Student: The target is a phosphotyrosine protein phosphatase I domain-containing protein from Microbacterium: MNQLSRPRVLIVCTANAIRSPFVEHLLRARFADAGVVGPVLTSAGTAARPGRSAEPDAVELGREHGLDLAGHRTRSLDEVMLRESSTVLCAAAVHRRTVLDMRPDALDTTFMVREFARLLREERDASAAEDWDSLVRRLARGRTRTRRTPAGDDDLVDPIGQPPAVWREFERAATEAVESIAMHTAPALAAAAVDRLPDRPPMTRREHRARARRVAGSNASLDGGGPLTPGVDGG

The starting design is a 77-residue minibinder: MDEREEAIFIYIILVKLLVKLIDKFKDKKEKDKKKKVLKKIKREIMKAKNKGDWDEFYELLLELVVFYRSVRKRVKK

Backbone model:
């Protein structure tokens, strides 16, 4: 049921067999660990054969992180998936280019995974009223201001057929990015869920201080979720 | 493709799509209004590009994205 209007986030890589399913499952787990109702997470590949299993080494890596990728089935990226998504997170710049070739008006809602994590760390914390869509658009506006990295530095390396060191590089970069995303967006997601329950009693001063302490301690943005999610109109 | 090349590519595509969408308006007054807005945004984007002001270029490109969504929504009515 779509009454809660959770943001929909699509993770994209090439085959949908390693990078995007790992990021998808890890991010879902981290929002669950934070005790929040996160975005609706899915993944797809720009050149995936549909209906295949994740790579065995990716399943094993997932298991090491408490994730169950054995049930994952690959999906081929299409325009319907993009149209239904409020945010797209790409493993590498080449995937972002493919997404923007298909939907150039997704420029303000399409990022690389590591780029999104970096922008969340570097930009001003969200105000209490900033919802997911407003946060994402503000990050897009800050992109040129904070970008000092060479092309490709925000890529998640493709470990297929590579030595264990390359798999560990992917793991480290993906985990770091996912942890940052979860940390900086979880308070805004929690605040948005509360604001969408109109029968909820007003927040007390003690609750305000507790939320402010969590935001300050986690360095995460606070989004009050007061406005409806405007990105629904763009889709 | 680096960030600036990607932004120029997106600009070119959005303008082409906008021209096609604006031509679909049946109301001449609304069509002419949208053409004026597009012309203004294009002029401002080219001015920013010629000055090497890439922050302004990107801000205007995001404005063009918003305008594109607005036009697309109107045409479907």

Where do they meet?

Tutor: The binder's first and third helices cover a target loop running through Pro104, Asp105, Leu107 and Asp108, flanked by arginine-rich helices. Every structure and binding outcome here is computed, with nothing measured. Each mutant is compared with the template, the best design so far.

Student: What is the expected outcome of L62Q?

Tutor: Binding is likely much impaired. The binder's Leu62, in helix 3, rests against the target's Leu107, Asp108 and Arg141. With glutamine there is no reliable pose, which suggests that a polar amide suits this spot poorly.

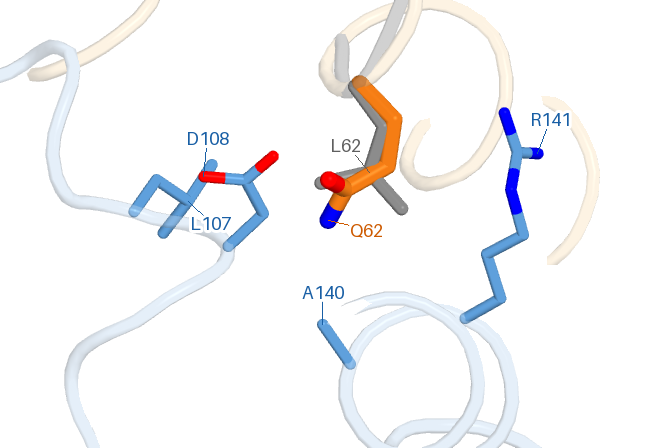
L62Q laid onto the template's pose by the target's Leu107, Asp108 and Arg141, with the old side chain gray, the new one orange and target residues blue. Each close-up shows one of several predicted models, with close polar atoms joined by dashes; some don't hold up in repeat predictions, and the text doesn't count them.

Student: Is F9K+I10V neutral for binding?

Tutor: No, it's predicted to be beneficial, and becomes the template. In helix 1, Phe9 lies against the target's Asp101, whereas Lys9 forms a salt bridge with it. Val10 keeps isoleucine's contacts with the target's Leu100 and Pro104. The charge pairing may help, but neither edit is tested alone.

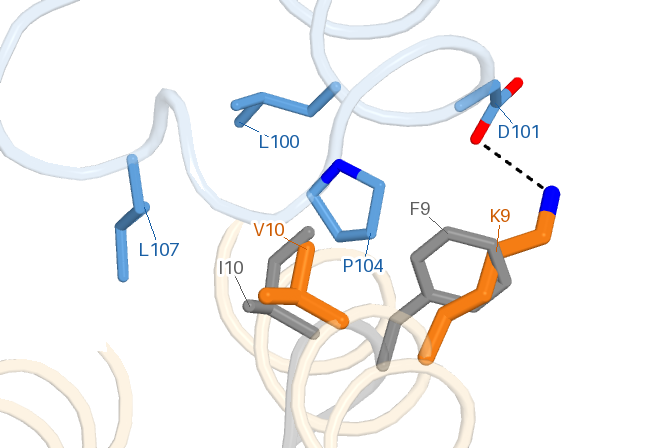
F9K+I10V near the target's Leu100, Asp101 and Pro104.

Student: Is Y58F a stronger binder than the template?

Tutor: No, it's modelled as weaker. Either ring in helix 3 meets the target's Thr144. Elsewhere, the binder's Glu3 loses its packing against the target's Arg147, and the binder's Arg4 nears the target's like-charged Arg148. Tyrosine's hydroxyl bonds to the target's Arg143 in the starting design, but not evidently in this template, so its role is uncertain.

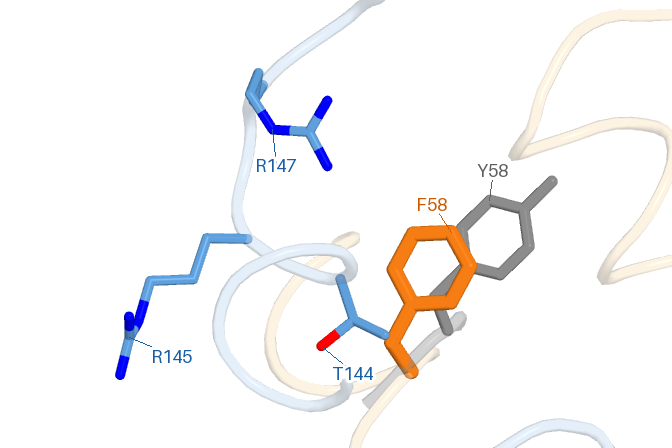
Y58F beside the target's Thr144, Arg145 and Arg147.

Student: How is E6Q expected to fare?

Tutor: Much worse, with no dependable pose. Glu6 in helix 1 lies against the target's Arg97 and Leu100. Glutamine has nearly the same shape but no charge, so the loss probably reflects weaker attraction to the target's arginines.

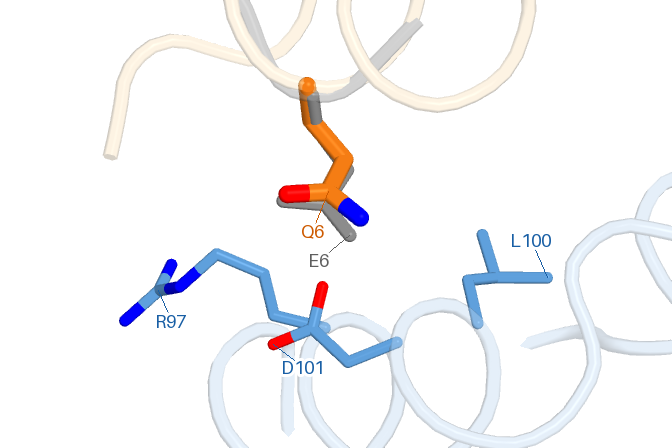
E6Q laid onto the template's pose, near the target's Arg97 and Leu100.

Student: Does L14D leave binding unchanged?

Tutor: No, it's predicted to be highly detrimental. Leu14 in helix 1 covers the target's Pro104 and Asp105, and the mutant finds no convincing pose. Aspartate removes nonpolar surface and would put one negative charge beside another.

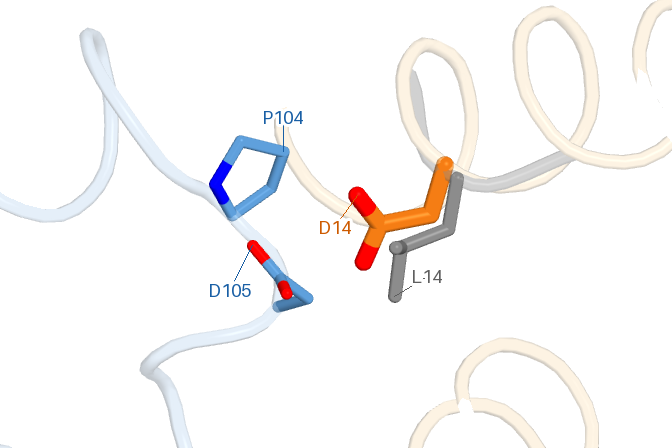
L14D laid onto the template's pose, by the target's Pro104 and Asp105.

Student: Does I13V+V65N bind more strongly?

Tutor: No, far more weakly in the prediction. Val13, like isoleucine, touches the target's Pro104. In helix 3, Val65 contacts the target's Asp105 and Leu107, while Asn65 hydrogen-bonds to the Asp105 backbone and leaves Leu107. The pose shifts, and the binder's Glu3 parts from the target's Arg147. Lost nonpolar packing may outweigh the new bond, though either edit could be responsible.

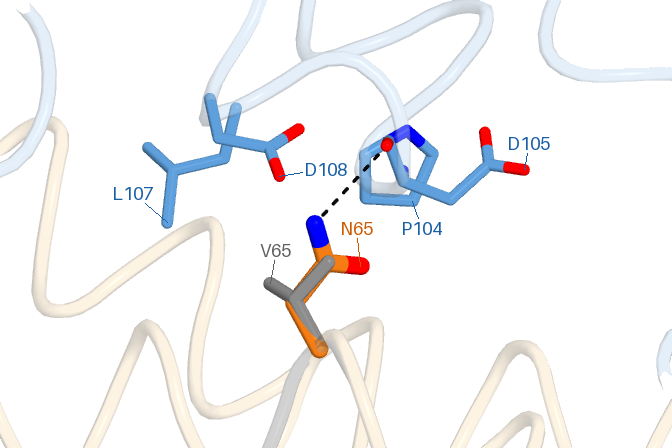
V65N near the target's Asp105 and Leu107, with the old binder laid onto the new pose.

Student: What's the forecast for K9L+Y58E?

Tutor: Binding is likely much impaired. Leu9 gives up the salt bridge to the target's Asp101 and makes no lasting contact. Glu58 still reaches the target's Thr144 but lacks tyrosine's broad ring, and the binder's Glu3 stops packing against the target's Arg147. The blame can't be divided between the edits.

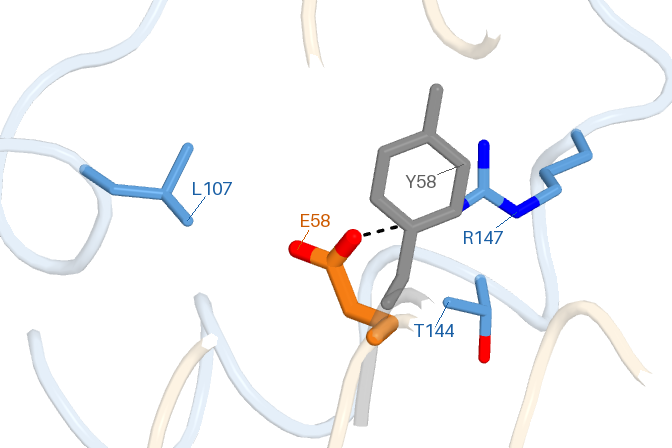
Y58E among the target's Leu107, Thr144 and Arg147.

Student: Is L14V a neutral change?

Tutor: No, it's computed to be very detrimental, leaving no reliable pose. Valine is nonpolar, so aspartate's charge can't be the whole story at this position. Both replacements are shorter than leucine and less suited to a helix, so reach to the target's Pro104 and Asp105, or helix stability, may matter.

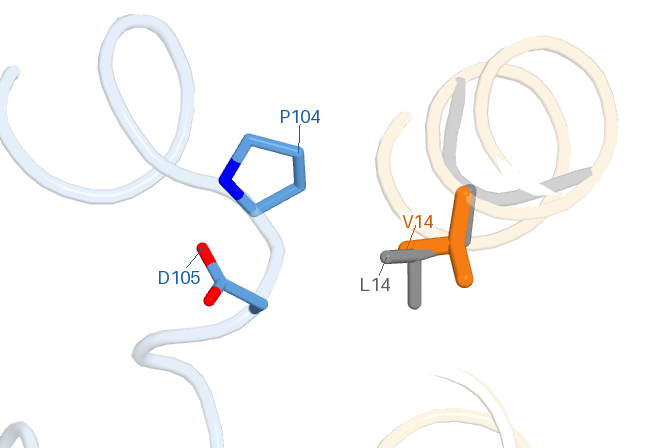
L14V laid onto the template's pose, next to the target's Pro104 and Asp105.

Student: Is L62E+R69L stronger than the template?

Tutor: No, it's expected to be far weaker, and no trustworthy pose emerges. Glu62 would put a charge where leucine meets the target's Leu107 and Asp108. Leu69 can't replace arginine's hydrogen bond to the target's Asp105 backbone or its salt bridge to Asp108. Since glutamine at 62 is damaging alone, this says little about Arg69 itself.

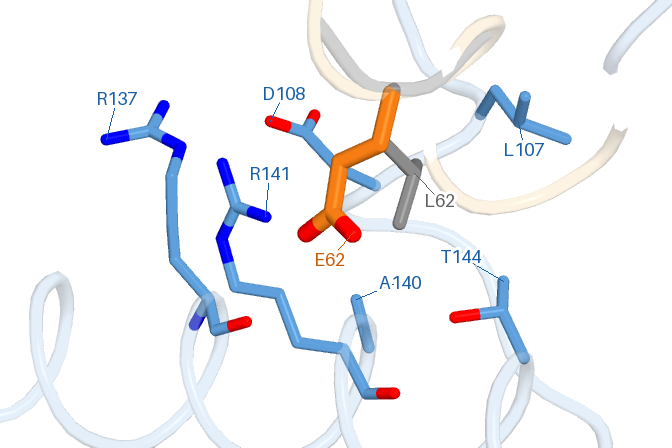
L62E laid onto the template's pose, among the target's Leu107, Asp108 and Arg141.

Student: What outcome is expected for K9F+Y68E?

Tutor: A large loss, without a settled pose. Phe9 can't form lysine's salt bridge with the target's Asp101, and Glu68 swaps a ring resting on the target's Asp105 for a like charge. The starting design docks with Phe9, so suspicion falls on Y68E, though it isn't isolated.

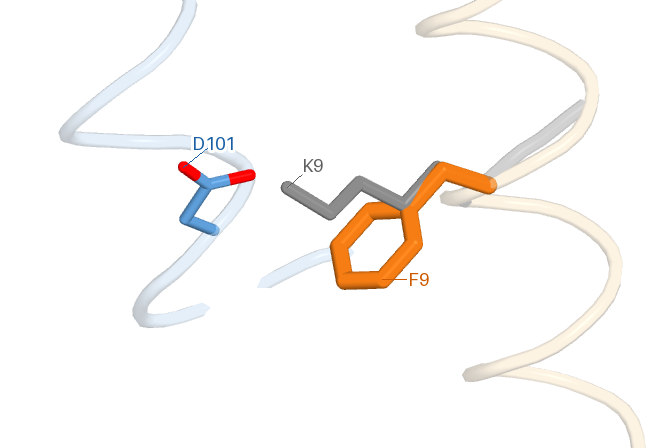
K9F laid onto the template's pose, beside the target's Asp101.

Student: Is E3M neutral?

Tutor: No, it's predicted to help, and is carried forward. Glu3, early in helix 1, forms a salt bridge with the target's Arg147, while Met3 lies against the target's Arg143 instead. Arginine's stem offers nonpolar surface, which may suit flexible methionine. The gain comes even though the binder's Lys9 now sits near the target's positive Arg97.

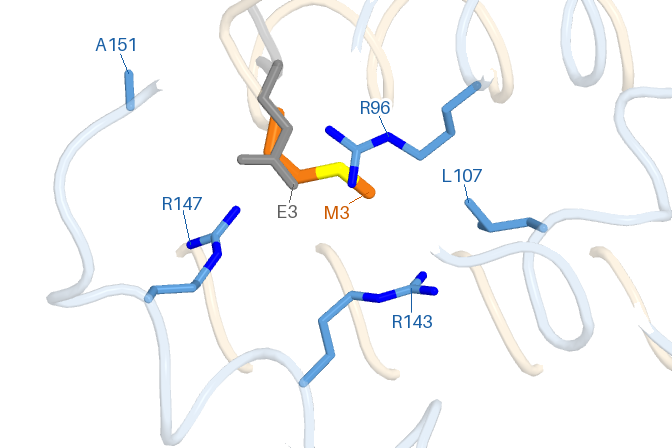
E3M with the target's Arg96, Arg143 and Arg147.

Student: Does V75L make a stronger binder?

Tutor: No, the prediction is about equivalent, so the template stays. Position 75, near the end of helix 3, has no persistent contact with the target as valine or leucine.

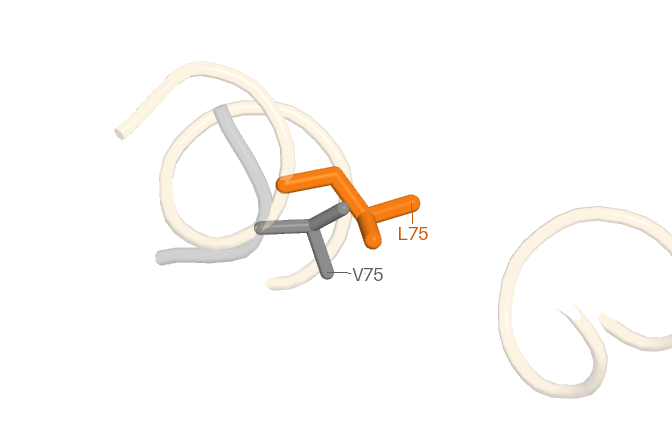
V75L, with no target residue close enough to draw.

Student: How should W54D compare with the template?

Tutor: It's likely comparable, and isn't kept. Trp54 in helix 3 only grazes the target's Arg147, and Asp54 holds no contact, so the large ring seems to add little. A salt bridge appears between the binder's Glu59 and the target's Arg145, without a net gain.

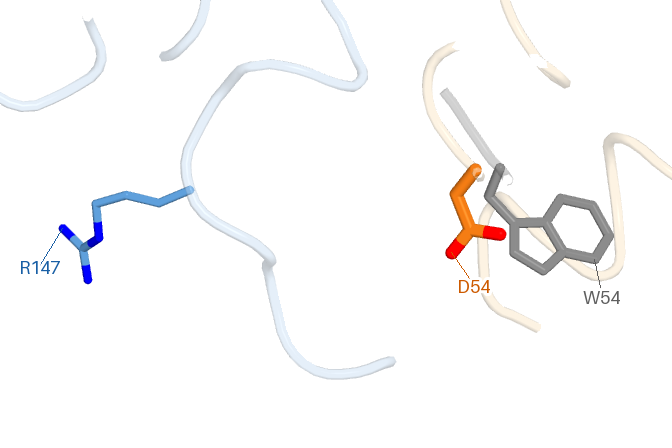
W54D near the target's Arg147.

Student: Is L61V neutral for binding?

Tutor: No, it's modelled as beneficial, and becomes the template. Leu61 in helix 3 presses on the target's Leu107, which valine only brushes. The binder's Met1 gains a backbone hydrogen bond to the target's Arg96, its Asp55 meets the target's Arg145, and its Tyr58 meets the target's Arg141, while its Val10 leaves the target's Leu100. The smaller side chain may let the helices settle more favorably.

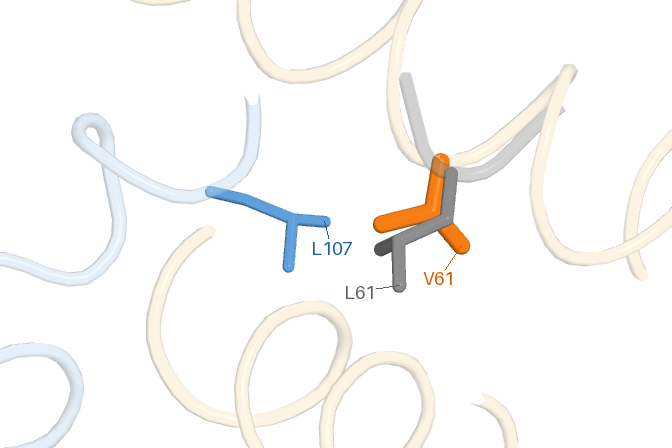
L61V beside the target's Leu107.

Student: Is K9M a stronger binder?

Tutor: No, it's predicted to be about equivalent, and the template stands. Lys9 now lies against the target's like-charged Arg97, whereas Met9 touches Arg97, Leu100 and Asp101. The binder's Val61 packs more closely on the target's Leu107, but its Met1 loses Arg96 and Arg97 of the target, and its Tyr58 loses Arg141. These changes may cancel, and a positive charge at 9 appears dispensable here.

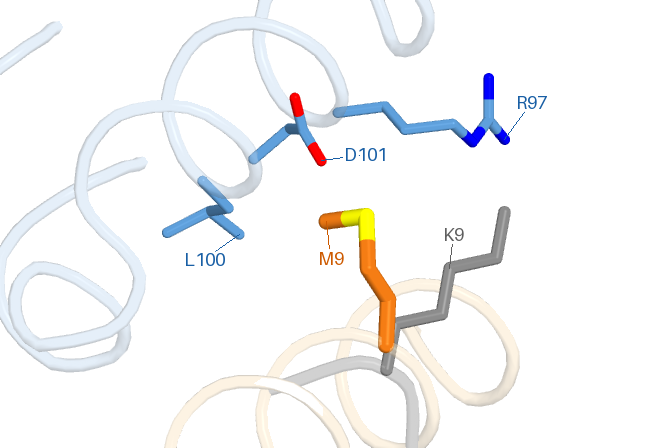
K9M by the target's Arg97, Leu100 and Asp101.

Student: Which design is best overall?

Tutor: The one carrying E3M+F9K+I10V+L61V, predicted to bind far better than the start, with a confidently modelled interface: MDMREEAIKVYIILVKLLVKLIDKFKDKKEKDKKKKVLKKIKREIMKAKNKGDWDEFYELVLELVVFYRSVRKRVKK

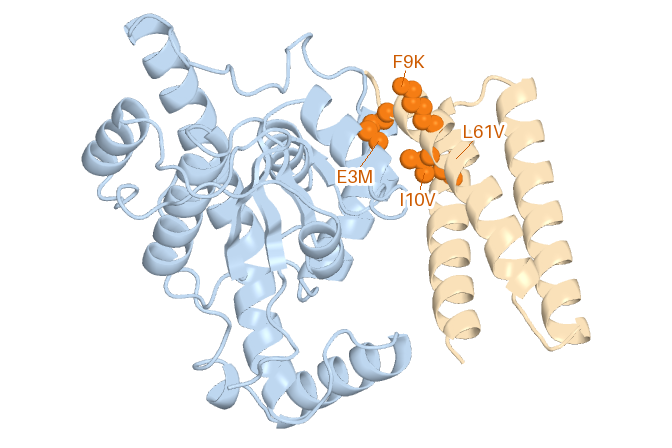
The final complex, with the target pale blue, the binder pale orange and side chains that differ from the start as orange spheres.

Student: So what does this target want from a binder?

Tutor: The predictions favor nonpolar cover for its loop: leucine at binder position 14 over Pro104, and at 62 against Leu107. The binder's Val10, Ile13 and Val65 extend that cover, though none is tested alone, and position 61 does better with valine than leucine.

Around this core, they favor glutamate at 6, paired with the target's Arg96 and Arg97, and methionine at 3 against Arg96 and Arg143. Tyrosine suits 58, where it hydrogen-bonds in the final model to the target's Arg143 and Ala140 backbone. The binder's Tyr68, Arg69 and Arg72 engage the target's Asp105 and Asp108, with less direct evidence of their worth. Position 9 accepts lysine or methionine, and 54 and 75 tolerate the changes tried.

The predictions argue against shortening Leu14, putting polar groups into the nonpolar core, neutralizing Glu6 or removing Tyr58's hydroxyl.